User: The target is a nucleotidyltransferase family protein from the Terrabacteria group.

Target sequence: MDVEKKLSVLSKIGKALNENNIVWAVGGSLLLYLKGKADVFQDIDIMAMEDHIKELKKILQQYGDLELPNPNVRYKTRHFLEFTIDEVDVDVMAGFVIIHKGKEYDCSLHPESITEHLLINDVYIPLQSLTEWRRYYALMGRTEKVEMIDR

Starting nanobody, numbered sequentially: QVQLVESGGGVVQTGDSLMLSCTVSGHTFSLYSMGWFRQTPRKQREFVAAISPSGLLQIYGNSVKGRFTVSRDNAKNMVYLRMNSLKPEDTAVYFCAVNRRPGLLGTGPEQYAYWGQGTQVTVSS

Backbone model:
Amino acid sequence: MDVEKKLSVLSKIGKALNENNIVWAVGGSLLLYLKGKADVFQDIDIMAMEDHIKELKKILQQYGDLELPNPNVRYKTRHFLEFTIDEVDVDVMAGFVIIHKGKEYDCSLHPESITEHLLINDVYIPLQSLTEWRRYYALMGRTEKVEMIDR
Amino acid sequence: QVQLVESGGGVVQTGDSLMLSCTVSGHTFSLYSMGWFRQTPRKQREFVAAISPSGLLQIYGNSVKGRFTVSRDNAKNMVYLRMNSLKPEDTAVYFCAVNRRPGLLGTGPEQYAYWGQGTQVTVSS
């Protein structure tokens, strides 16, 4: 899918989230892409405050369809929502949890950790840090992602 | 073969406006996003702005949002940076750059393959 289209969808939903005072940030492969560590990304990955997830859901359902949960997939992450907005997949996580060597690591978004943003199409886009996601990918065993960050 | 030439730099006063231009030759300009970066004496290039091949999507860094506007003219193979409300902190050498792949649009200098020589902007109080 065209990167320009995906980033236009990001700016559209980001404007809506910002106007409704939702605390959120870009993470995952989209973060790596925006920070120049990856050449591709598939979905728009965003993290949100857990206590904002109900309001976020209502807002995003005005822009696209919420997919039914996959009954064959279980996550320790407390909220995982998948939307399709203008044919672009948008994944939202809140209460993000990673299992590593049998232990749960709570990697939930904290507002004080959001220290960087970009202005994309006149919309404020908050970013999680590469340092945070390096740690998360290491806990996930995603060594290829860790190497991309360290390059 | 590929050449980028920045122009429009100079010495201006705090609060002034300035427009930088960048001409791109030897490249299929309309297929690639363009970026503007700046560098101060500490020699770390700071992302300033990027613009999609169509010109419809723009990205700006934290320090310049709301004051700078990036645009392009694909017929002339030119990209522009209009800088308003200039501050002494904007003093730097400004570089234009071409993204290394069609369809990429990002803020990391490692995503850019061809760079201009730069143009000095000095903002005095």

All structures and binding outcomes here are computed, not measured.

What does L56D do to the nanobody?

Expert: L56D ranks worse. The binder's L56, in CDR2, only grazes the target's N121, and the mutant cannot be placed reliably. Aspartate might be repelled by the target's nearby E4.

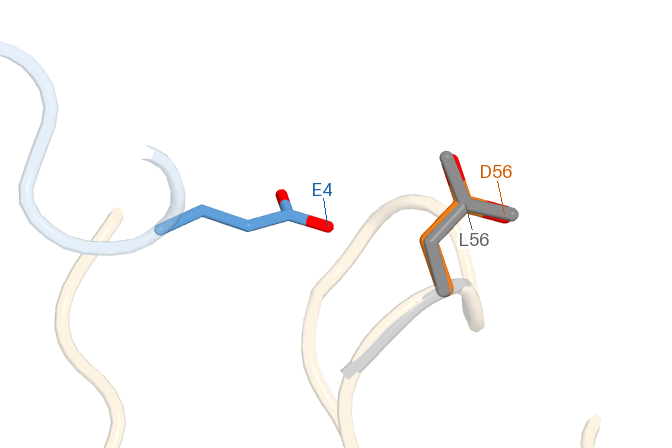
L56D overlaid on the earlier pose near E4, with the old side chain gray, the new one orange and target residues blue. Here and below, any dashes link polar atoms that lie close in one sampled model; only those that persist from model to model count as bonds in the text.

User: And L57S, next door?

Expert: Predicted binding is weaker with L57S. This CDR2 leucine rests against the target's helical E4 and L7 and loop residue N121. The mutant's pose is uncertain, but small, polar serine probably cannot fill that space.

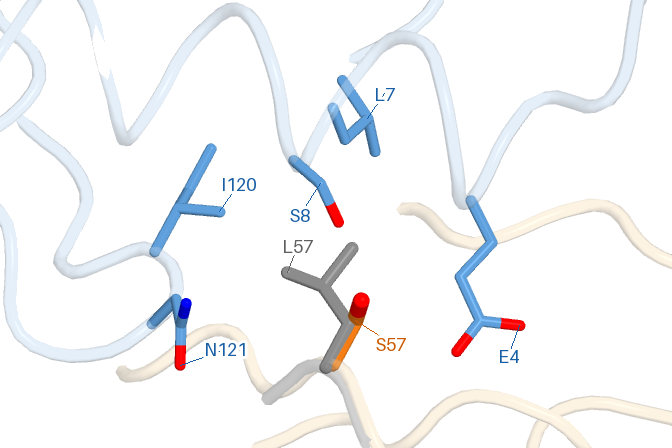
L57S overlaid on the earlier pose, with target residues E4, L7 and N121.

User: What about L56G?

Expert: L56G is predicted to impair binding and yields no dependable pose. Glycine adds no charge, so repulsion alone cannot account for this position's sensitivity.

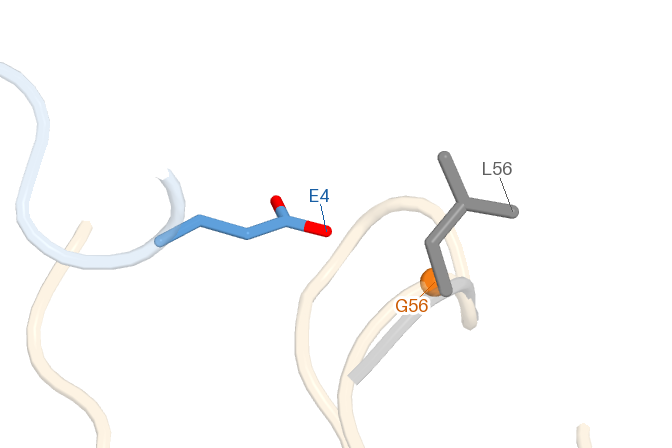
L56G overlaid on the earlier pose, near target residue E4.

User: How does L56Y fare?

Expert: L56Y ranks worse, also without a reliable pose. Acidic, tiny and aromatic replacements all fall short. Leucine may support the shape of CDR2, since its slight contact with the target explains little.

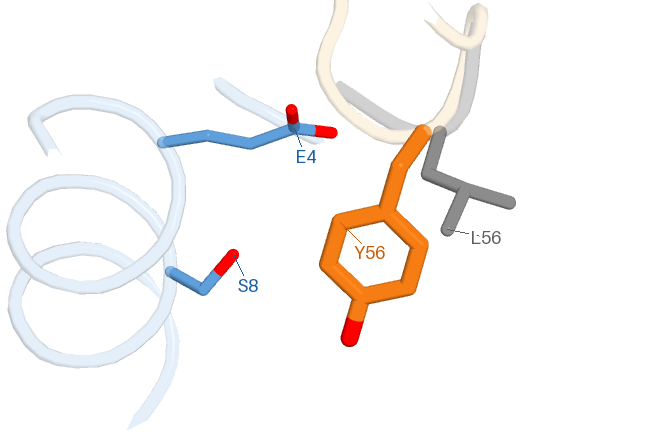
L56Y overlaid on the earlier pose, with target residues E4 and S8.

User: What happens with S52D?

Expert: S52D weakens predicted binding. In CDR2, S52 lies against the target's E4 and hydrogen-bonds to it. The mutant's placement is unclear, but exchanging a hydroxyl donor for a negative charge beside glutamate is likely unfavorable.

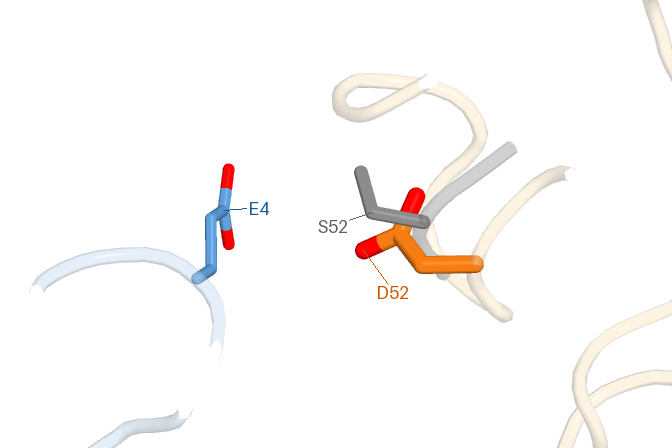
S52D beside target residue E4.

User: And R101S, in CDR3?

Expert: R101S ranks worse. Arginine forms a salt bridge with D39 in a target loop. No trustworthy pose emerges with serine, which presumably lacks the reach and charge to take over.

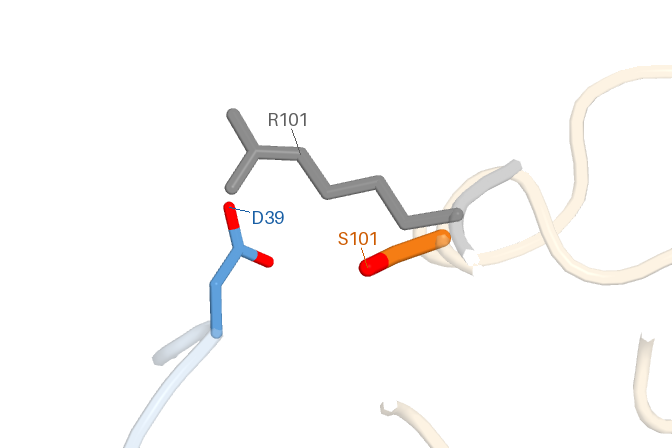
R101S overlaid on the earlier pose, with target residue D39.

User: What does T107Q do?

Expert: Predicted binding is weaker for T107Q. This CDR3 threonine leans on the target's L118 and hydrogen-bonds to the backbone of L34, including through its own backbone. The mutant's pose is unresolved, though glutamine may be too long for the spot.

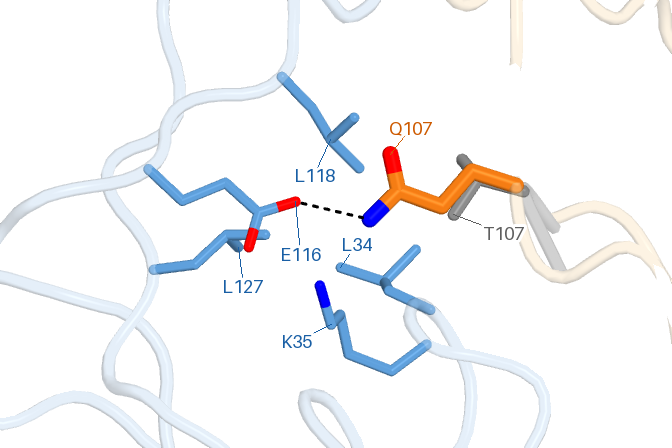
T107Q among target residues L34, K35 and L118.

User: And T107D?

Expert: T107D ranks about the same, so T107 stays. Aspartate keeps the backbone bond to L34 and the L118 contact, and gains a salt bridge with the target's K35. However, it gives up threonine's other bond to L34 and sits near the target's acidic E116. Elsewhere, the binder's F47 and G108 gain contacts while its K65 loses them. These effects may cancel.

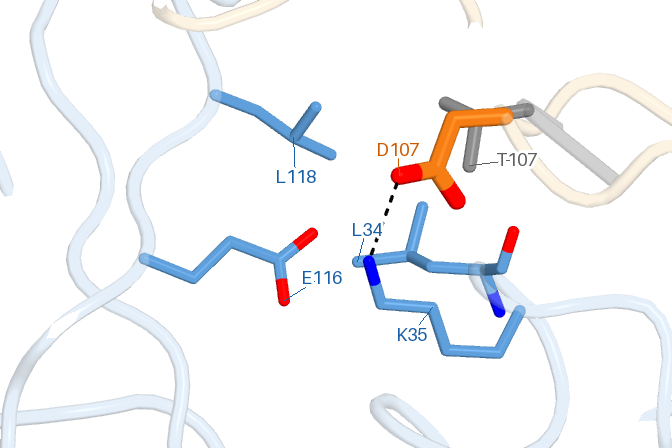
T107D with target residues L34, K35, E116 and L118.

User: What about Q58T, in CDR2?

Expert: Q58T is predicted to improve binding, and this mutant becomes the working design. Both residues bond backbone to backbone with the target's N121, while the binder's K65 loses its hold on H117 and L119. The contacts don't explain the gain, though beta-branched threonine may favor the extended backbone used in this pairing.

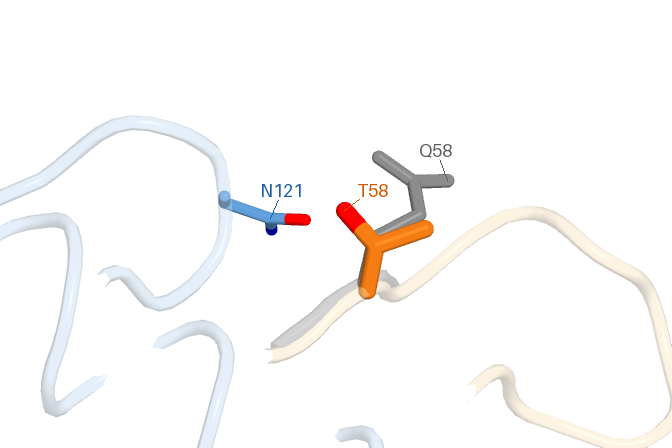
Q58T beside target residue N121.

User: How does Q111D do on that design?

Expert: Q111D ranks far worse. In CDR3, Q111 hydrogen-bonds to the backbone of the target's Y33 and rests on G36. The mutant has no reliable pose. Aspartate cannot donate a hydrogen bond, and its charge may be unwelcome near backbone carbonyls.

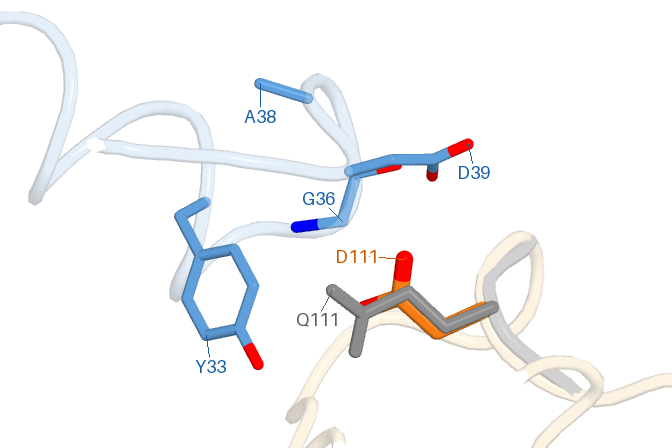
Q111D overlaid on the earlier pose, with target residues Y33, G36 and D39.

User: And G108A?

Expert: G108A leaves predicted binding essentially unchanged and is not kept. Glycine, in CDR3, skims the target's L34, K35 and G36, and alanine only brushes the latter two. The binder's L104 loses contact with D39, and T107 loses its backbone-to-backbone bond with L34. The methyl seems tolerated without adding anything.

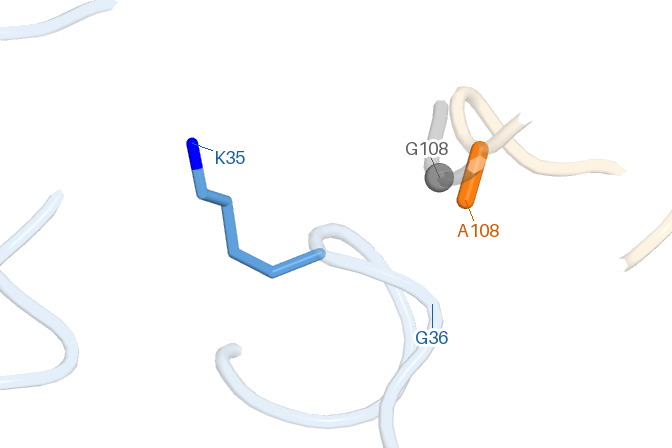
G108A near target residues K35 and G36.

User: What does R101H do?

Expert: R101H is predicted to impair binding, and its pose is uncertain. In this working design, R101 makes only a glancing contact with the target's D39, so a lost salt bridge is not a full explanation. Like serine, mostly neutral histidine may forfeit a broader attraction to this acidic spot.

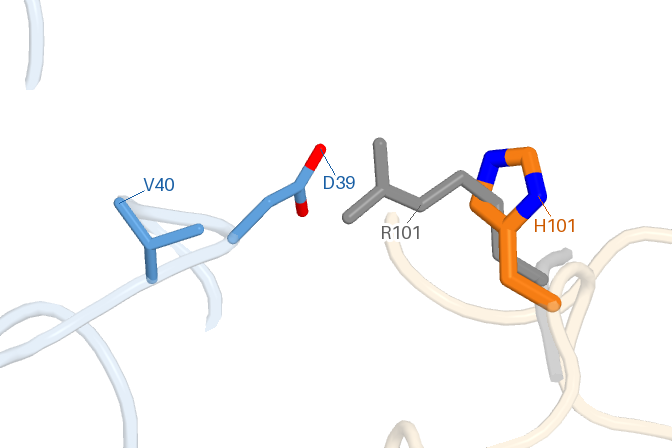
R101H with target residues D39 and V40.

User: What about T107V?

Expert: Predicted binding is far stronger with T107V, which joins Q58T in the working design. Valine swaps threonine's hydroxyl for a methyl, losing one bond to the target's L34 but keeping the backbone-to-backbone bond and the packing against L118. The binder's G108 also gains a backbone bond to L34, and R101 settles against D39. A compact, nonpolar group probably suits these leucines best, consistent with longer glutamine faring worse and short, charged aspartate breaking even.

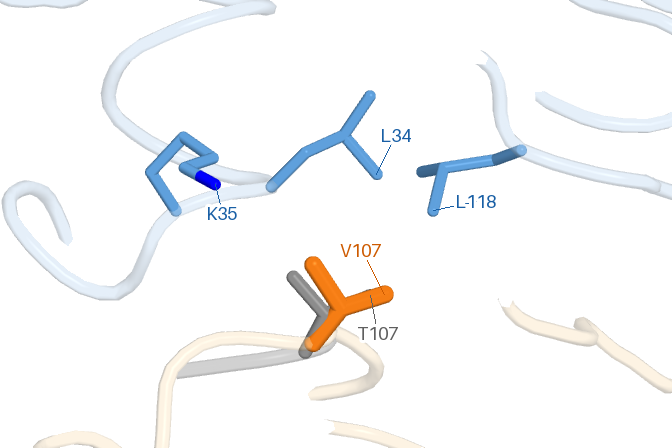
T107V among target residues L34, K35 and L118.

User: And L104I, also in CDR3?

Expert: L104I ranks far worse. Leucine and isoleucine both lie against the target's Y33 and D39, so the contacts offer no explanation. Branching next to the backbone might strain the loop.

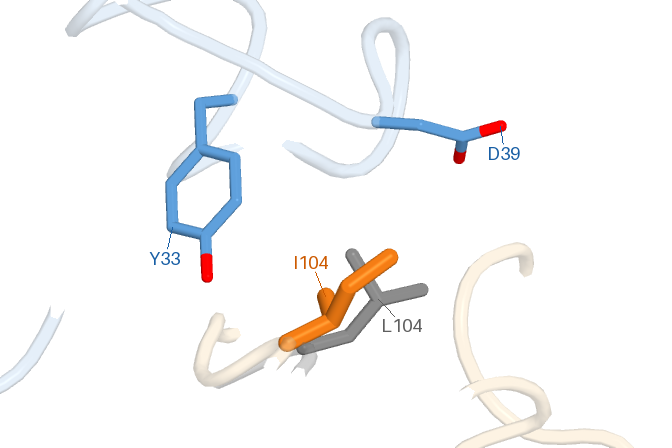
L104I against target residues Y33 and D39.

User: What does Q111D do with V107 present?

Expert: Q111D again makes predicted binding far weaker, with no dependable pose. Glutamine still engages the target's Y33 backbone and G36 in the working design, and aspartate appears to suit that site poorly in either background.

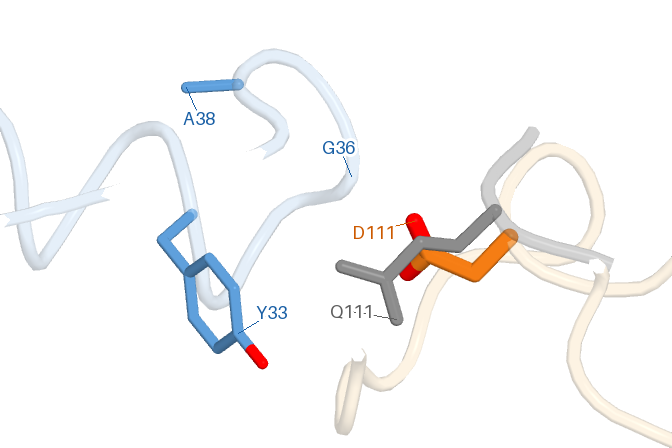
Q111D with target residues Y33, G36 and A38.

User: How about L104G?

Expert: L104G ranks better and is carried into the working design. Glycine gives up leucine's packing against the target's Y33 and D39, just grazing Y33, and the binder's R100 loses its salt bridge to D39. Meanwhile, the binder's L57 reaches I120 and its L105 reaches E4. A flexible glycine may let the loops seat better, which would also fit the penalty for more restrictive isoleucine.

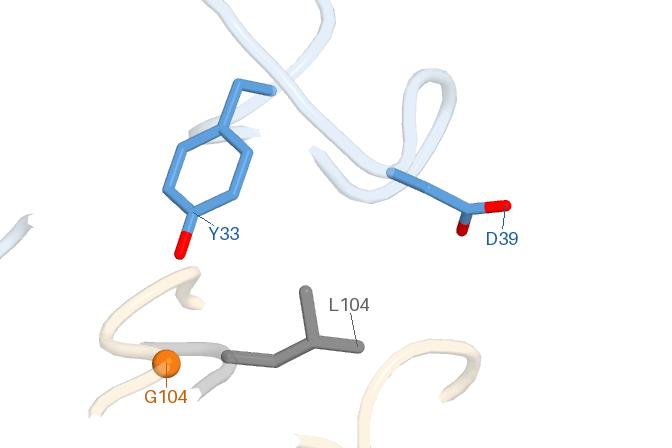
L104G near target residues Y33 and D39.

User: And R101K?

Expert: R101K makes no clear difference to predicted binding, so arginine stays. Arginine now packs against the target's D39 and forms a salt bridge, whereas lysine only brushes D39 and V40. The binder's N62 gains a hydrogen bond to H117. Given the serine and histidine results, positive charge may matter more than the exact bridge.

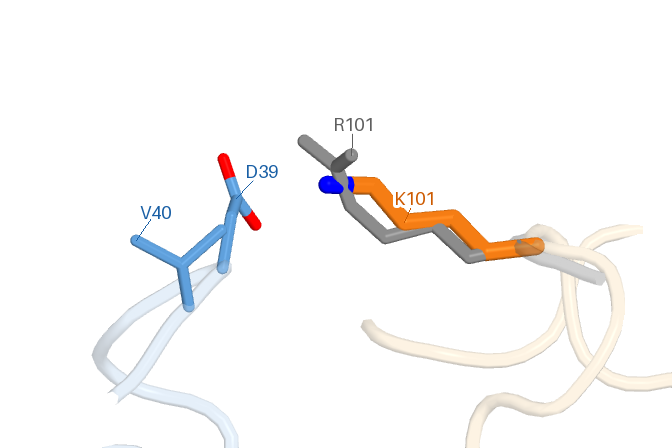
R101K near target residues D39 and V40.

User: What happens with Q111N?

Expert: Q111N ranks about level and is not adopted. Shorter asparagine loses the hydrogen bond to the target's Y33 and only skims Y33 through G36 and A38, while the binder's R100 regains its salt bridge to D39. Asparagine is similar in size to aspartate, so the Q111D penalty probably reflects charge more than length.

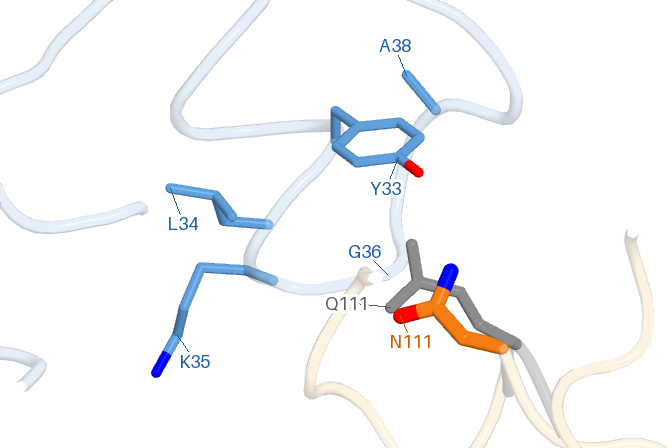
Q111N with target residues Y33, L34, K35, G36 and A38.

User: Which design is best overall?

Expert: The one carrying Q58T, T107V and L104G. It ranks far better than the start, and its interface is predicted with confidence.

Final sequence: QVQLVESGGGVVQTGDSLMLSCTVSGHTFSLYSMGWFRQTPRKQREFVAAISPSGLLTIYGNSVKGRFTVSRDNAKNMVYLRMNSLKPEDTAVYFCAVNRRPGGLGVGPEQYAYWGQGTQVTVSS

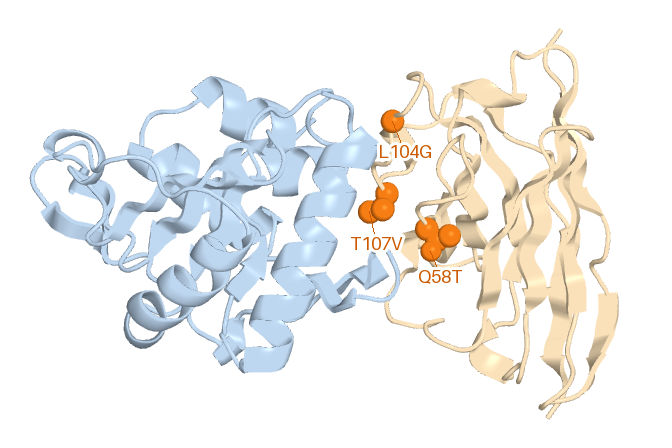
The final complex, with the target pale blue, the binder pale orange and the side chains that differ from the start as orange spheres.

User: What does this target want from a binder?

Expert: The predictions favor backbone pairing around a nonpolar center. The binder's T58 and Y60 bond to the backbone of the target's N121 and L119, and V107 to that of L34. The binder's F47, L57, I59, L105 and V107 together cover the target's V3, L7, L118 and I120. Valine at 107 gives the largest predicted gain, threonine is preferred to glutamine at 58, and glycine is the best residue tried at 104.

Around that center, they favor complementary polar groups: serines at binder positions 52 and 54 facing the target's E4, a positive residue at 101 near D39, and a neutral amide at 111 beside Y33 and G36. The binder's E110 also pairs with K37, though it and several other contact residues remain untested by replacement.

The predictions favor keeping leucine at binder positions 56 and 57, and avoiding aspartate at 52 or 111, serine or histidine at 101, isoleucine at 104 and glutamine at 107.